# Reshaping an Antibody Against a Nitrate Reductase Domain

The target is the FAD-binding FR-type domain of nitrate reductase [NADH] from Volvox carteri.

Target sequence: RQKVKLPLIERIELNRNTRIFRFGLPSPQHRIGLPVGKHVFTYATINGENVMRAYTPISGDEELGRLDMLIKVYFANEHPAFPDGGKMSQHFESLRIGDTVEFKGPLGHFVYD

Starting antibody, heavy and light chains, each numbered sequentially: VH: EVQLVESGGGLVQPGGSLRLSCAASGFEFIFSNMHWVRQAPGKGLEWVAGIHLFTGYTYYADSVKGRFTISADTSKNTAYLQMNSLRAEDTAVYYCAREWLAPEFEEDYWGQGTLVTVSS VL: DIQMTQSPSSLSASVGDRVTITCRASQDIDEDLAWYQQKPGKAPKLLISWATQLASGVPSRFSGSGSGTDFTLTISSLQPEDFATYYCQQGLGDTSTFGQGTKVEIK

Backbone model:
């Protein structure tokens, strides 16, 4: 199964802790090849640790050139049971335009054309 | 406090229709993925339908496709299951359940269920 | 639809026992598998998501393993509150299926 690095091209703040993170495909004419409702795996190295999380994108195969991720950010010191907050969601929050995240689709999905 | 409350169950004849409701509170409804799961008496769990609230996308088990419709009214924080052309095998307790779209802290919430009986 | 087969269908165990339940998918599902616990008259409760990730508030004696087609739920030291029926579930998106369930009973 193939992992791909995609750059952040836009972020849209929906409220205090929820964002749409828009990632670009290699060409504005590419389709991601992921059926609507399917998840993707996201990978990052965070403070020397390999972290993986699954998310369901809000964009489908009909949306050319992009992958849109709806993400709730779990900040540190906001939930007593999780004082450090969410590793991956805070990593997404720290991204600058152009920074990459590594993605993998389930079995046979997540291809360009 | 997260709460999911199902209603609308009851006795119906084969070929009839019912509409189930799932009233939600205590979370941001629009950022959820809502599901209906049923359990026939003495049997296991069967997933029925789901709706991705932000996009409006819906999906169904093959056993109910064409007969059941999942929907939601975000102004009322309520999900619905319209059940048409009911059959005896649709007899079950119907649960609504919430799946958070992108949780780092895995959580689900379930209602207590509403009984649907399809019998002559 | 993907078929999920649980084994065993039931088992008897004593408090303190290590319990292992397996789930097999009819095709490769990567790590897209969840485990649920259900007690009579109650709604199911999520234990594990994505094959291995412990849900919020679930005791560490529960663990999940596996990838592809073969998955395992382990309870390292069975407690009185763990006597229940356990289900695996595959899939988010298009369709989802549950295994038939495994009833864990007191010996």
């Amino acid at each position: 199964r193939q992992k791909v690095k995609l750059p952040l091209i836009e972020r849209i703040e929906l409220n205090r802790n929820t964002r749409i993170f828009r990632f670009g495909l290699p060409s504005p004419q590419h389709r991601i090849g992921l059926p609507v409702g399917k998840h993707v795996f996201t990978y990052a190295t965070i403070n020397g640790e390999n972290v993986m999380r699954a998310y369901t994108p809000i964009s489908g195969d009909e949306e050319l050139g992009r992958l849109d991720m709806l993400i709730k950010v779990y900040f540190a010191n906001e939930h007593p049971a999780f004082p450090d907050g969410g590793k991956m969601s805070q990593h997404f929050e720290s991204l600058r335009i152009g920074d990459t995240v590594e993605f993998k689709g389930p079995l046979g999905h997540f291809v360009y054309d | 406090e997260v709460q999911l409350v199902e209603s609308g169950g009851g006795l119906v004849q084969p070929g009839g229709s019912l509409r189930l409701s799932c009233a939600a509170s205590g979370f941001e409804f629009i950022f959820s993925n809502m599901h209906w799961v049923r359990q026939a008496p003495g049997k296991g769990l069967e997933w029925v339908a789901g709706i991705h609230l932000f996009t409006g996308y819906t999906y169904y088990a093959d056993s109910v496709k064409g007969r059941f419709t999942i929907s939601a009214d975000t102004s009322k924080n309520t999900a619905y299951l319209q059940m048409n052309s009911l059959r005896a095998e649709d007899t079950a307790v119907y649960y609504c359940a919430r799946e958070w779209l992108a949780p780092e802290f895995e959580e689900d919430y379930w209602g207590q269920g509403t009984l649907v009986t399809v019998s002559s | 639809d993907i078929q999920m087969t649980q084994s065993p269908s039931s088992l008897s165990a004593s408090v303190g026992d290590r319990v292992t339940i397996t789930c097999r998918a009819s095709q490769d599902i990567d790590e897209d598998l969840a485990w649920y616990q259900q007690k009579p008259g109650k709604a199911p409760k999520l234990l594990i998501s994505w094959a291995t990730q412990l849900a919020s508030g679930v005791p560490s004696r529960f663990s999940g393993s596996g990838s592809g087609t073969d998955f395992t739920l382990t309870i390292s030291s069975l407690q009185p509150e763990d006597f229940a029926t356990y289900y695996c579930q595959q899939g988010l998106g298009d369709t989802s299926t549950f295994g038939q369930g495994t009833k864990v009973e007191i010996k």

Every structure and every binding outcome here is a computer prediction; none was measured.

## 1. Heavy F54H with heavy Y57W

Both residues sit in the second heavy-chain loop, CDR-H2. In the starting design, the first baseline, F54 lies against target I58 and Y57 against target V36. Do the F54H and Y57W swaps together tend to improve or spoil binding to the target?

They are predicted to do neither, so the baseline stays. H54 still meets I58 and W57 still meets V36. All four side chains are ring-shaped, which probably lets each newcomer fill much the same role.

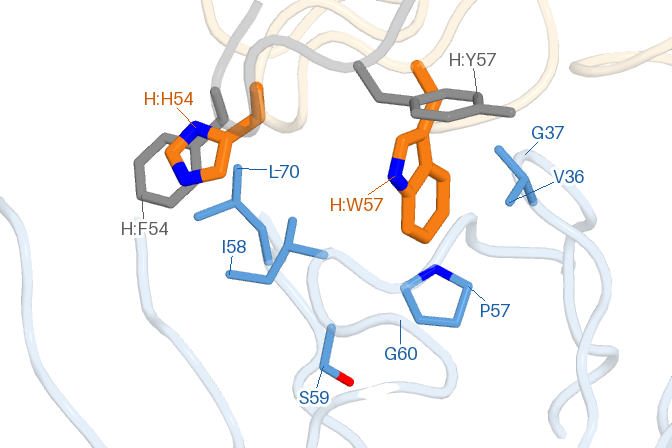
Heavy F54H and Y57W, with old side chains in gray, new ones in orange, and target residues including V36 and I58 in blue. Each close-up shows one of several predicted models, with close polar atoms joined by dashes; the discussion ignores those that don't recur across predictions.

## 2. Heavy P103V with light G93A

P103, in CDR-H3, only grazes target Y74. Light G93, in CDR-L3, sits loosely near target G37 and K38. Would the P103V and G93A variant outcompete the baseline for the target?

Plausibly not; the two are predicted to be evenly matched, and the baseline stays. V103 rests more firmly on Y74, and the backbone of A93 hydrogen-bonds to K38. Meanwhile light D28 loses its salt bridge with target R1, a loss that may offset the gains.

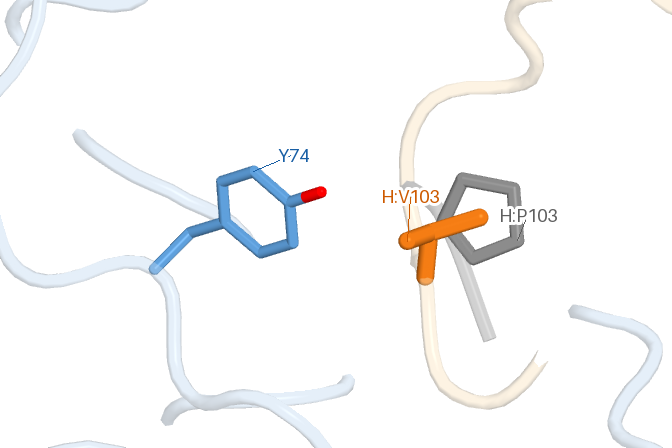
Heavy P103V beside target Y74.

## 3. Light D28Q with light D32L

Both positions are in CDR-L1. D28 forms a salt bridge with target R1, while D32 lies against target H39. Give a call on D28Q plus D32L: keep, cut, or indifferent?

Indifferent; predicted binding is flat, and neither swap is carried forward. Neutral Q28 cannot pair with R1 and settles against L107 instead. L32 moves onto F41, a greasy partner for a greasy side chain. One change may cancel the other, but the pair cannot show it.

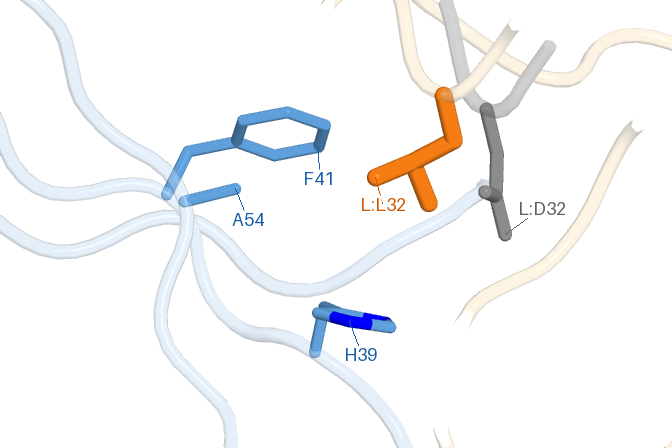
Light D32L near target H39, F41 and A54.

## 4. Light D32Y with light D94I

D32 again starts against target H39. D94, in CDR-L3, just brushes target K38. Do the D32Y and D94I swaps tend to improve or spoil binding?

Neither, according to the prediction, and the baseline stays. Y32 shifts onto F41, and I94 still only brushes K38. Elsewhere, heavy E28 trades its hydrogen bond to N15 for a salt bridge with K72, and light D30 gains one with K104. The contacts don't explain why these changes add up to nothing.

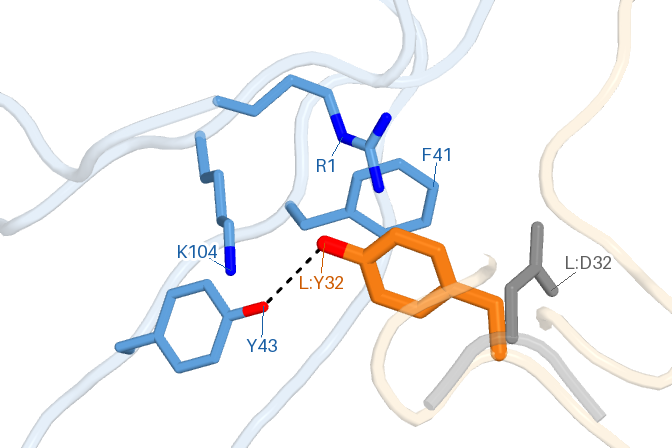
Light D32Y near target R1, F41, Y43 and K104, with the old binder laid onto the new pose.

## 5. Heavy W100V with heavy E104N

Both residues are in CDR-H3. W100 lies against target K72. E104 is much busier: it forms a salt bridge with R53, hydrogen-bonds to S89 and to the backbone of K87, M88 and S89, and touches Y74 and G86. Would the W100V and E104N variant outcompete the baseline?

No, plausibly it would lose; predicted binding is worse, and the baseline stays. V100 has no steady partner, and N104 merely grazes R53. Asparagine carries no charge, so it cannot replace the salt bridge, which is a likely part of the cost. The pair doesn't show how much belongs to W100V.

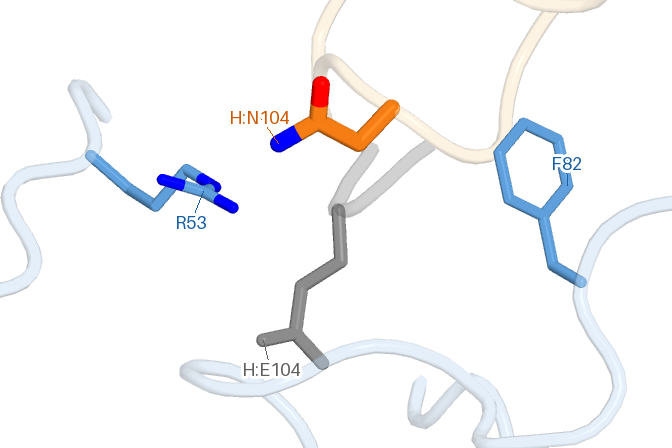
Heavy E104N near target R53 and F82, with the old binder laid onto the new pose.

## 6. Heavy H52Q with heavy Y57R

Back in CDR-H2, H52 lies against target I58 and Y57 against target V36. Give a call on H52Q plus Y57R: keep, cut, or indifferent?

Keep; predicted binding improves, and both swaps go into the new baseline. Q52 stays on I58 and its side chain adds a hydrogen bond to the backbone of P57. R57 keeps V36, reaches S59, hydrogen-bonds to the backbone of I58 and forms salt bridges with E62 and E63. Positive arginine facing two acids is a likely contributor, though the swaps were not separated.

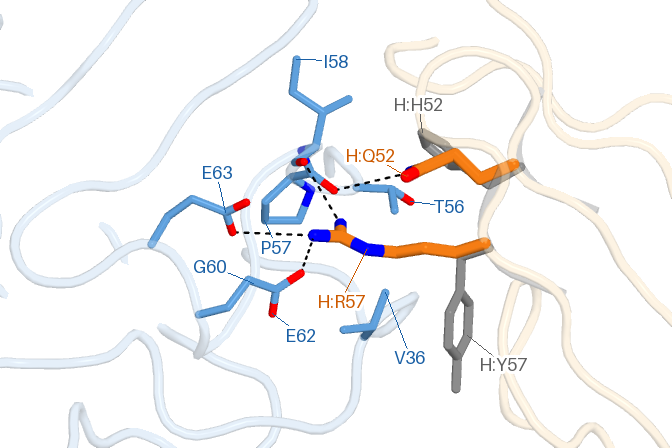
Heavy H52Q and Y57R near target V36, P57, I58, E62 and E63.

## 7. Heavy F31R with heavy R57L

F31, in CDR-H1, nestles against target L14, T18 and L70. R57 holds the contacts just described, including the salt bridges to E62 and E63. Do F31R and R57L together tend to improve or spoil binding?

They are predicted to spoil it, by a large margin, and the baseline stays. R31 loses L14, and L57 keeps only V36. Q52 also drops its hydrogen bond to P57, and F54 leaves L14 and I20. Leucine cannot pair with the acids, and a charged arginine probably suits the greasy L14 area poorly. How the damage divides between the two is unknown.

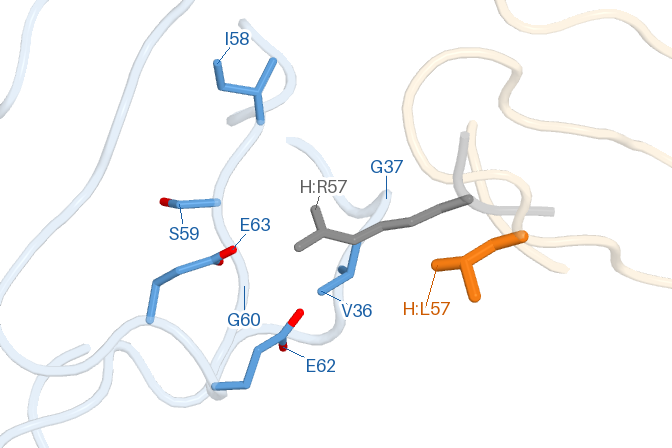
Heavy R57L near target V36, I58, S59, E62 and E63.

## 8. Heavy L101T with heavy F105N

In CDR-H3, L101 touches target T56 and L70, while F105 touches Y74, F82 and G85. Would the L101T and F105N variant outcompete the baseline?

Plausibly not; they are predicted to be evenly matched, and the baseline stays. T101 only skims A54. N105 keeps Y74 and F82, and its side chain hydrogen-bonds to the backbone of G85. Heavy E106 also gains a salt bridge with K72 and a hydrogen bond to Y74. These new polar contacts may make up for the lost greasy ones.

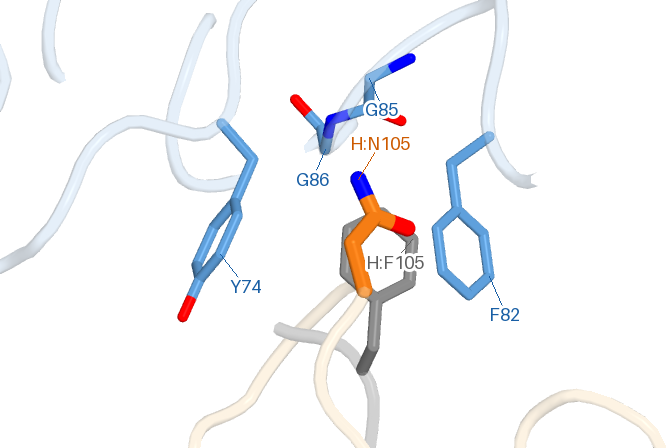
Heavy F105N near target Y74, F82, G85 and G86.

## 9. Heavy F54W

In the current baseline, F54 sits among target L14, I20, I58 and L70, a greasy patch. This swap comes alone. Give a call on F54W: keep, cut, or indifferent?

Cut; predicted binding worsens, and F54 stays. W54 touches the same four residues, and heavy W100 even gains contacts with K72 and Y74, so the contacts don't explain the loss. Tryptophan's extra bulk may simply fit less comfortably.

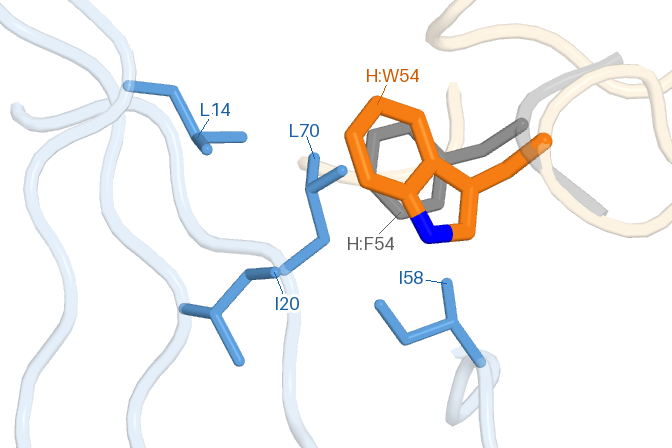
Heavy F54W among target L14, I20, I58 and L70.

## 10. Heavy A102I with heavy F105T

A102, in CDR-H3, lies against target Y55 and I71. F105 still touches Y74, F82 and G85. Do A102I and F105T tend to improve or spoil binding?

They are predicted to spoil it, and the baseline stays. I102 keeps Y55 and spreads to K72 and Y74, while T105 keeps Y74 and F82 but loses G85. More contacts at 102 bring no benefit overall. The bulkier isoleucine may crowd the loop, but the pair leaves that open.

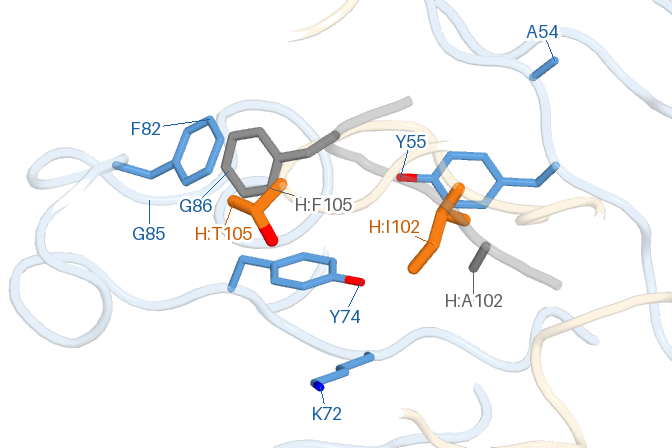
Heavy A102I and F105T near target Y55, K72, Y74, F82 and G85.

## 11. Heavy F105P with light D94T

F105 has the same three partners, and light D94 brushes target P35, V36 and G37. Would the F105P and D94T variant outcompete the baseline?

Yes, plausibly it would; predicted binding is better, and both swaps join the baseline. P105 keeps Y74 and F82, while T94 has no steady partner. Heavy P103 gains contact with R53, including a backbone hydrogen bond, but E104 loses Y74 and S89. Proline's rigidity may help to hold the loop, though the contacts don't settle it.

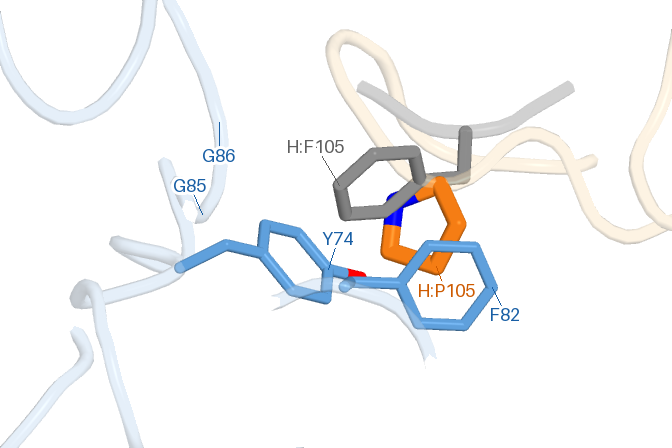
Heavy F105P near target Y74, F82, G85 and G86.

## 12. Heavy F31L with light D32Y

F31 rests on target L14, T18 and L70. Light D32 now hydrogen-bonds to target H39 and also touches F41. Give a call on F31L plus D32Y: keep, cut, or indifferent?

Cut; predicted binding is far worse, and the baseline stays. L31 loses L14 but gains K72. Y32 hydrogen-bonds to the backbone of H39 and adds P106. Leucine is greasy but lacks phenylalanine's flat ring, which may matter here. The pair doesn't say which swap does the harm.

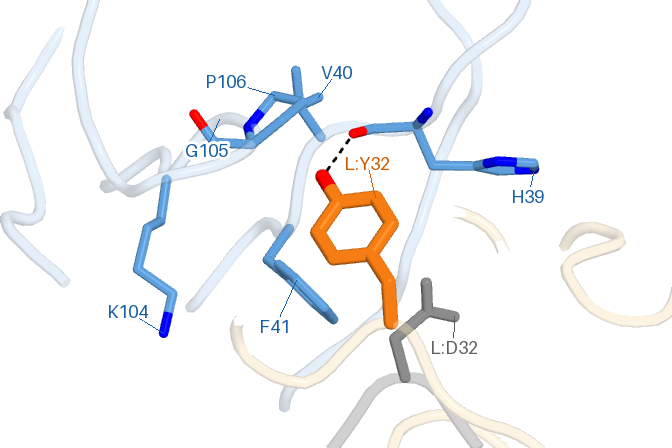
Light D32Y near target H39, F41, K104 and P106.

## 13. Heavy A102S

In the current baseline, A102 has no steady target contact. The swap to serine, slightly larger and polar, comes alone. Does A102S tend to improve or spoil binding?

It is predicted to improve it, and S102 joins the baseline. Yet S102 only skims Y55. Light T94 gains G37, while P103 loses its backbone hydrogen bond to R53 and light D32 leaves H39. The contacts don't explain the gain.

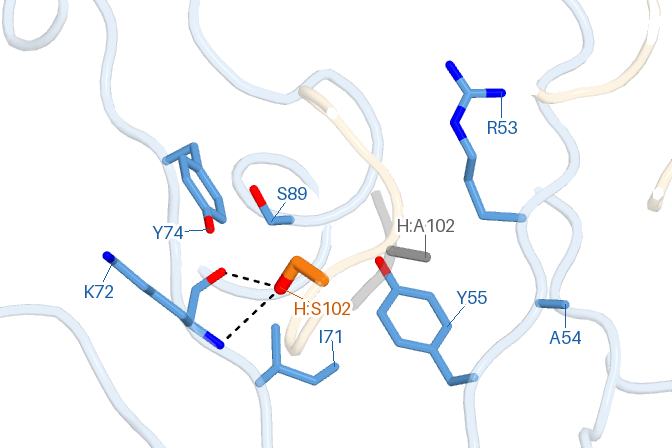
Heavy A102S near target R53, Y55, I71 and Y74.

## 14. Light T94S

T94 now lies against target G37. Would the T94S variant, a single swap, outcompete the baseline?

Plausibly not; they are predicted to be evenly matched, and T94 stays. S94 keeps G37, adds a backbone-to-backbone hydrogen bond there, and its side chain hydrogen-bonds to the backbone of V36. Threonine and serine are both small and carry a hydroxyl, which may be why the exchange matters so little.

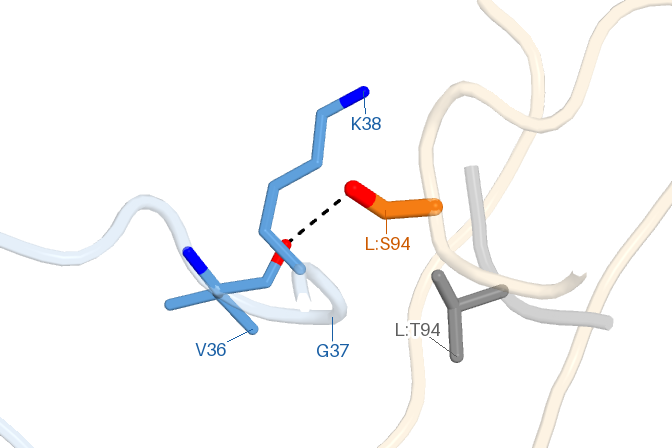
Light T94S near target V36, G37 and K38, with the old binder laid onto the new pose.

## 15. Light D32Y

D32 touches target F41 in the current baseline. This time the tyrosine swap comes alone. Give a call on D32Y: keep, cut, or indifferent?

Cut; predicted binding worsens, and D32 stays. Y32 gains H39 and P106, but heavy Q52 leaves I58 and light T94 leaves G37. Those distant losses may outweigh the local gains; tyrosine's bulk could be disturbing the fit.

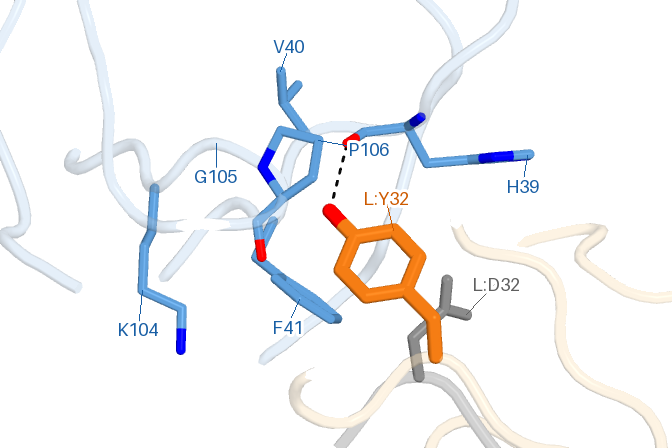
Light D32Y near target H39, F41 and P106, with the old binder laid onto the new pose.

## What this target wants from a binder

The best design overall is the one from variant 13. It carries heavy H52Q, Y57R, A102S and F105P, plus light D94T, and is predicted to bind far better than the start.

Final sequence: VH: EVQLVESGGGLVQPGGSLRLSCAASGFEFIFSNMHWVRQAPGKGLEWVAGIQLFTGRTYYADSVKGRFTISADTSKNTAYLQMNSLRAEDTAVYYCAREWLSPEPEEDYWGQGTLVTVSS VL: DIQMTQSPSSLSASVGDRVTITCRASQDIDEDLAWYQQKPGKAPKLLISWATQLASGVPSRFSGSGSGTDFTLTISSLQPEDFATYYCQQGLGTTSTFGQGTKVEIK

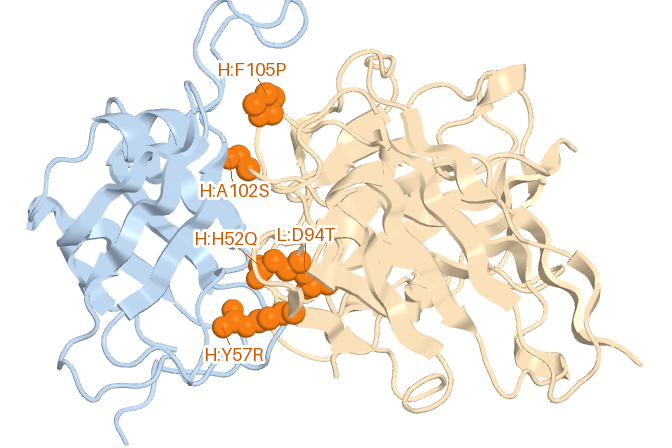
The whole final complex, target in pale blue and binder in pale orange, with side chains that differ from the start as orange spheres.

The predictions favor a heavy chain that does most of the work. At 57, they favor arginine, which can reach E62 and E63; tryptophan gains nothing, and leucine appears in a much weaker pair. Glutamine at 52 arrived with that arginine, so its own share is unproven. At 54, phenylalanine suits the patch of L14, I20, I58 and L70, and tryptophan is best avoided. Phenylalanine at 31 also looks worth keeping, since both replacements fared badly, though always alongside another swap.

In CDR-H3, serine is favored at 102, for reasons the contacts don't show. Proline at 105 comes from a winning pair, so its credit is shared. An acid at 104 suited R53 in the starting design, but that salt bridge is absent from the final interface.

On the light chain, acids at 28 and 30 face positive R1 and K104, a sensible match of charge, although losing D28 in a pair cost nothing overall. Aspartate at 32 is favored over tyrosine in the final setting, though not in the starting one. Position 94 accepts threonine or serine equally.

Whether any of these antibodies really binds remains unknown.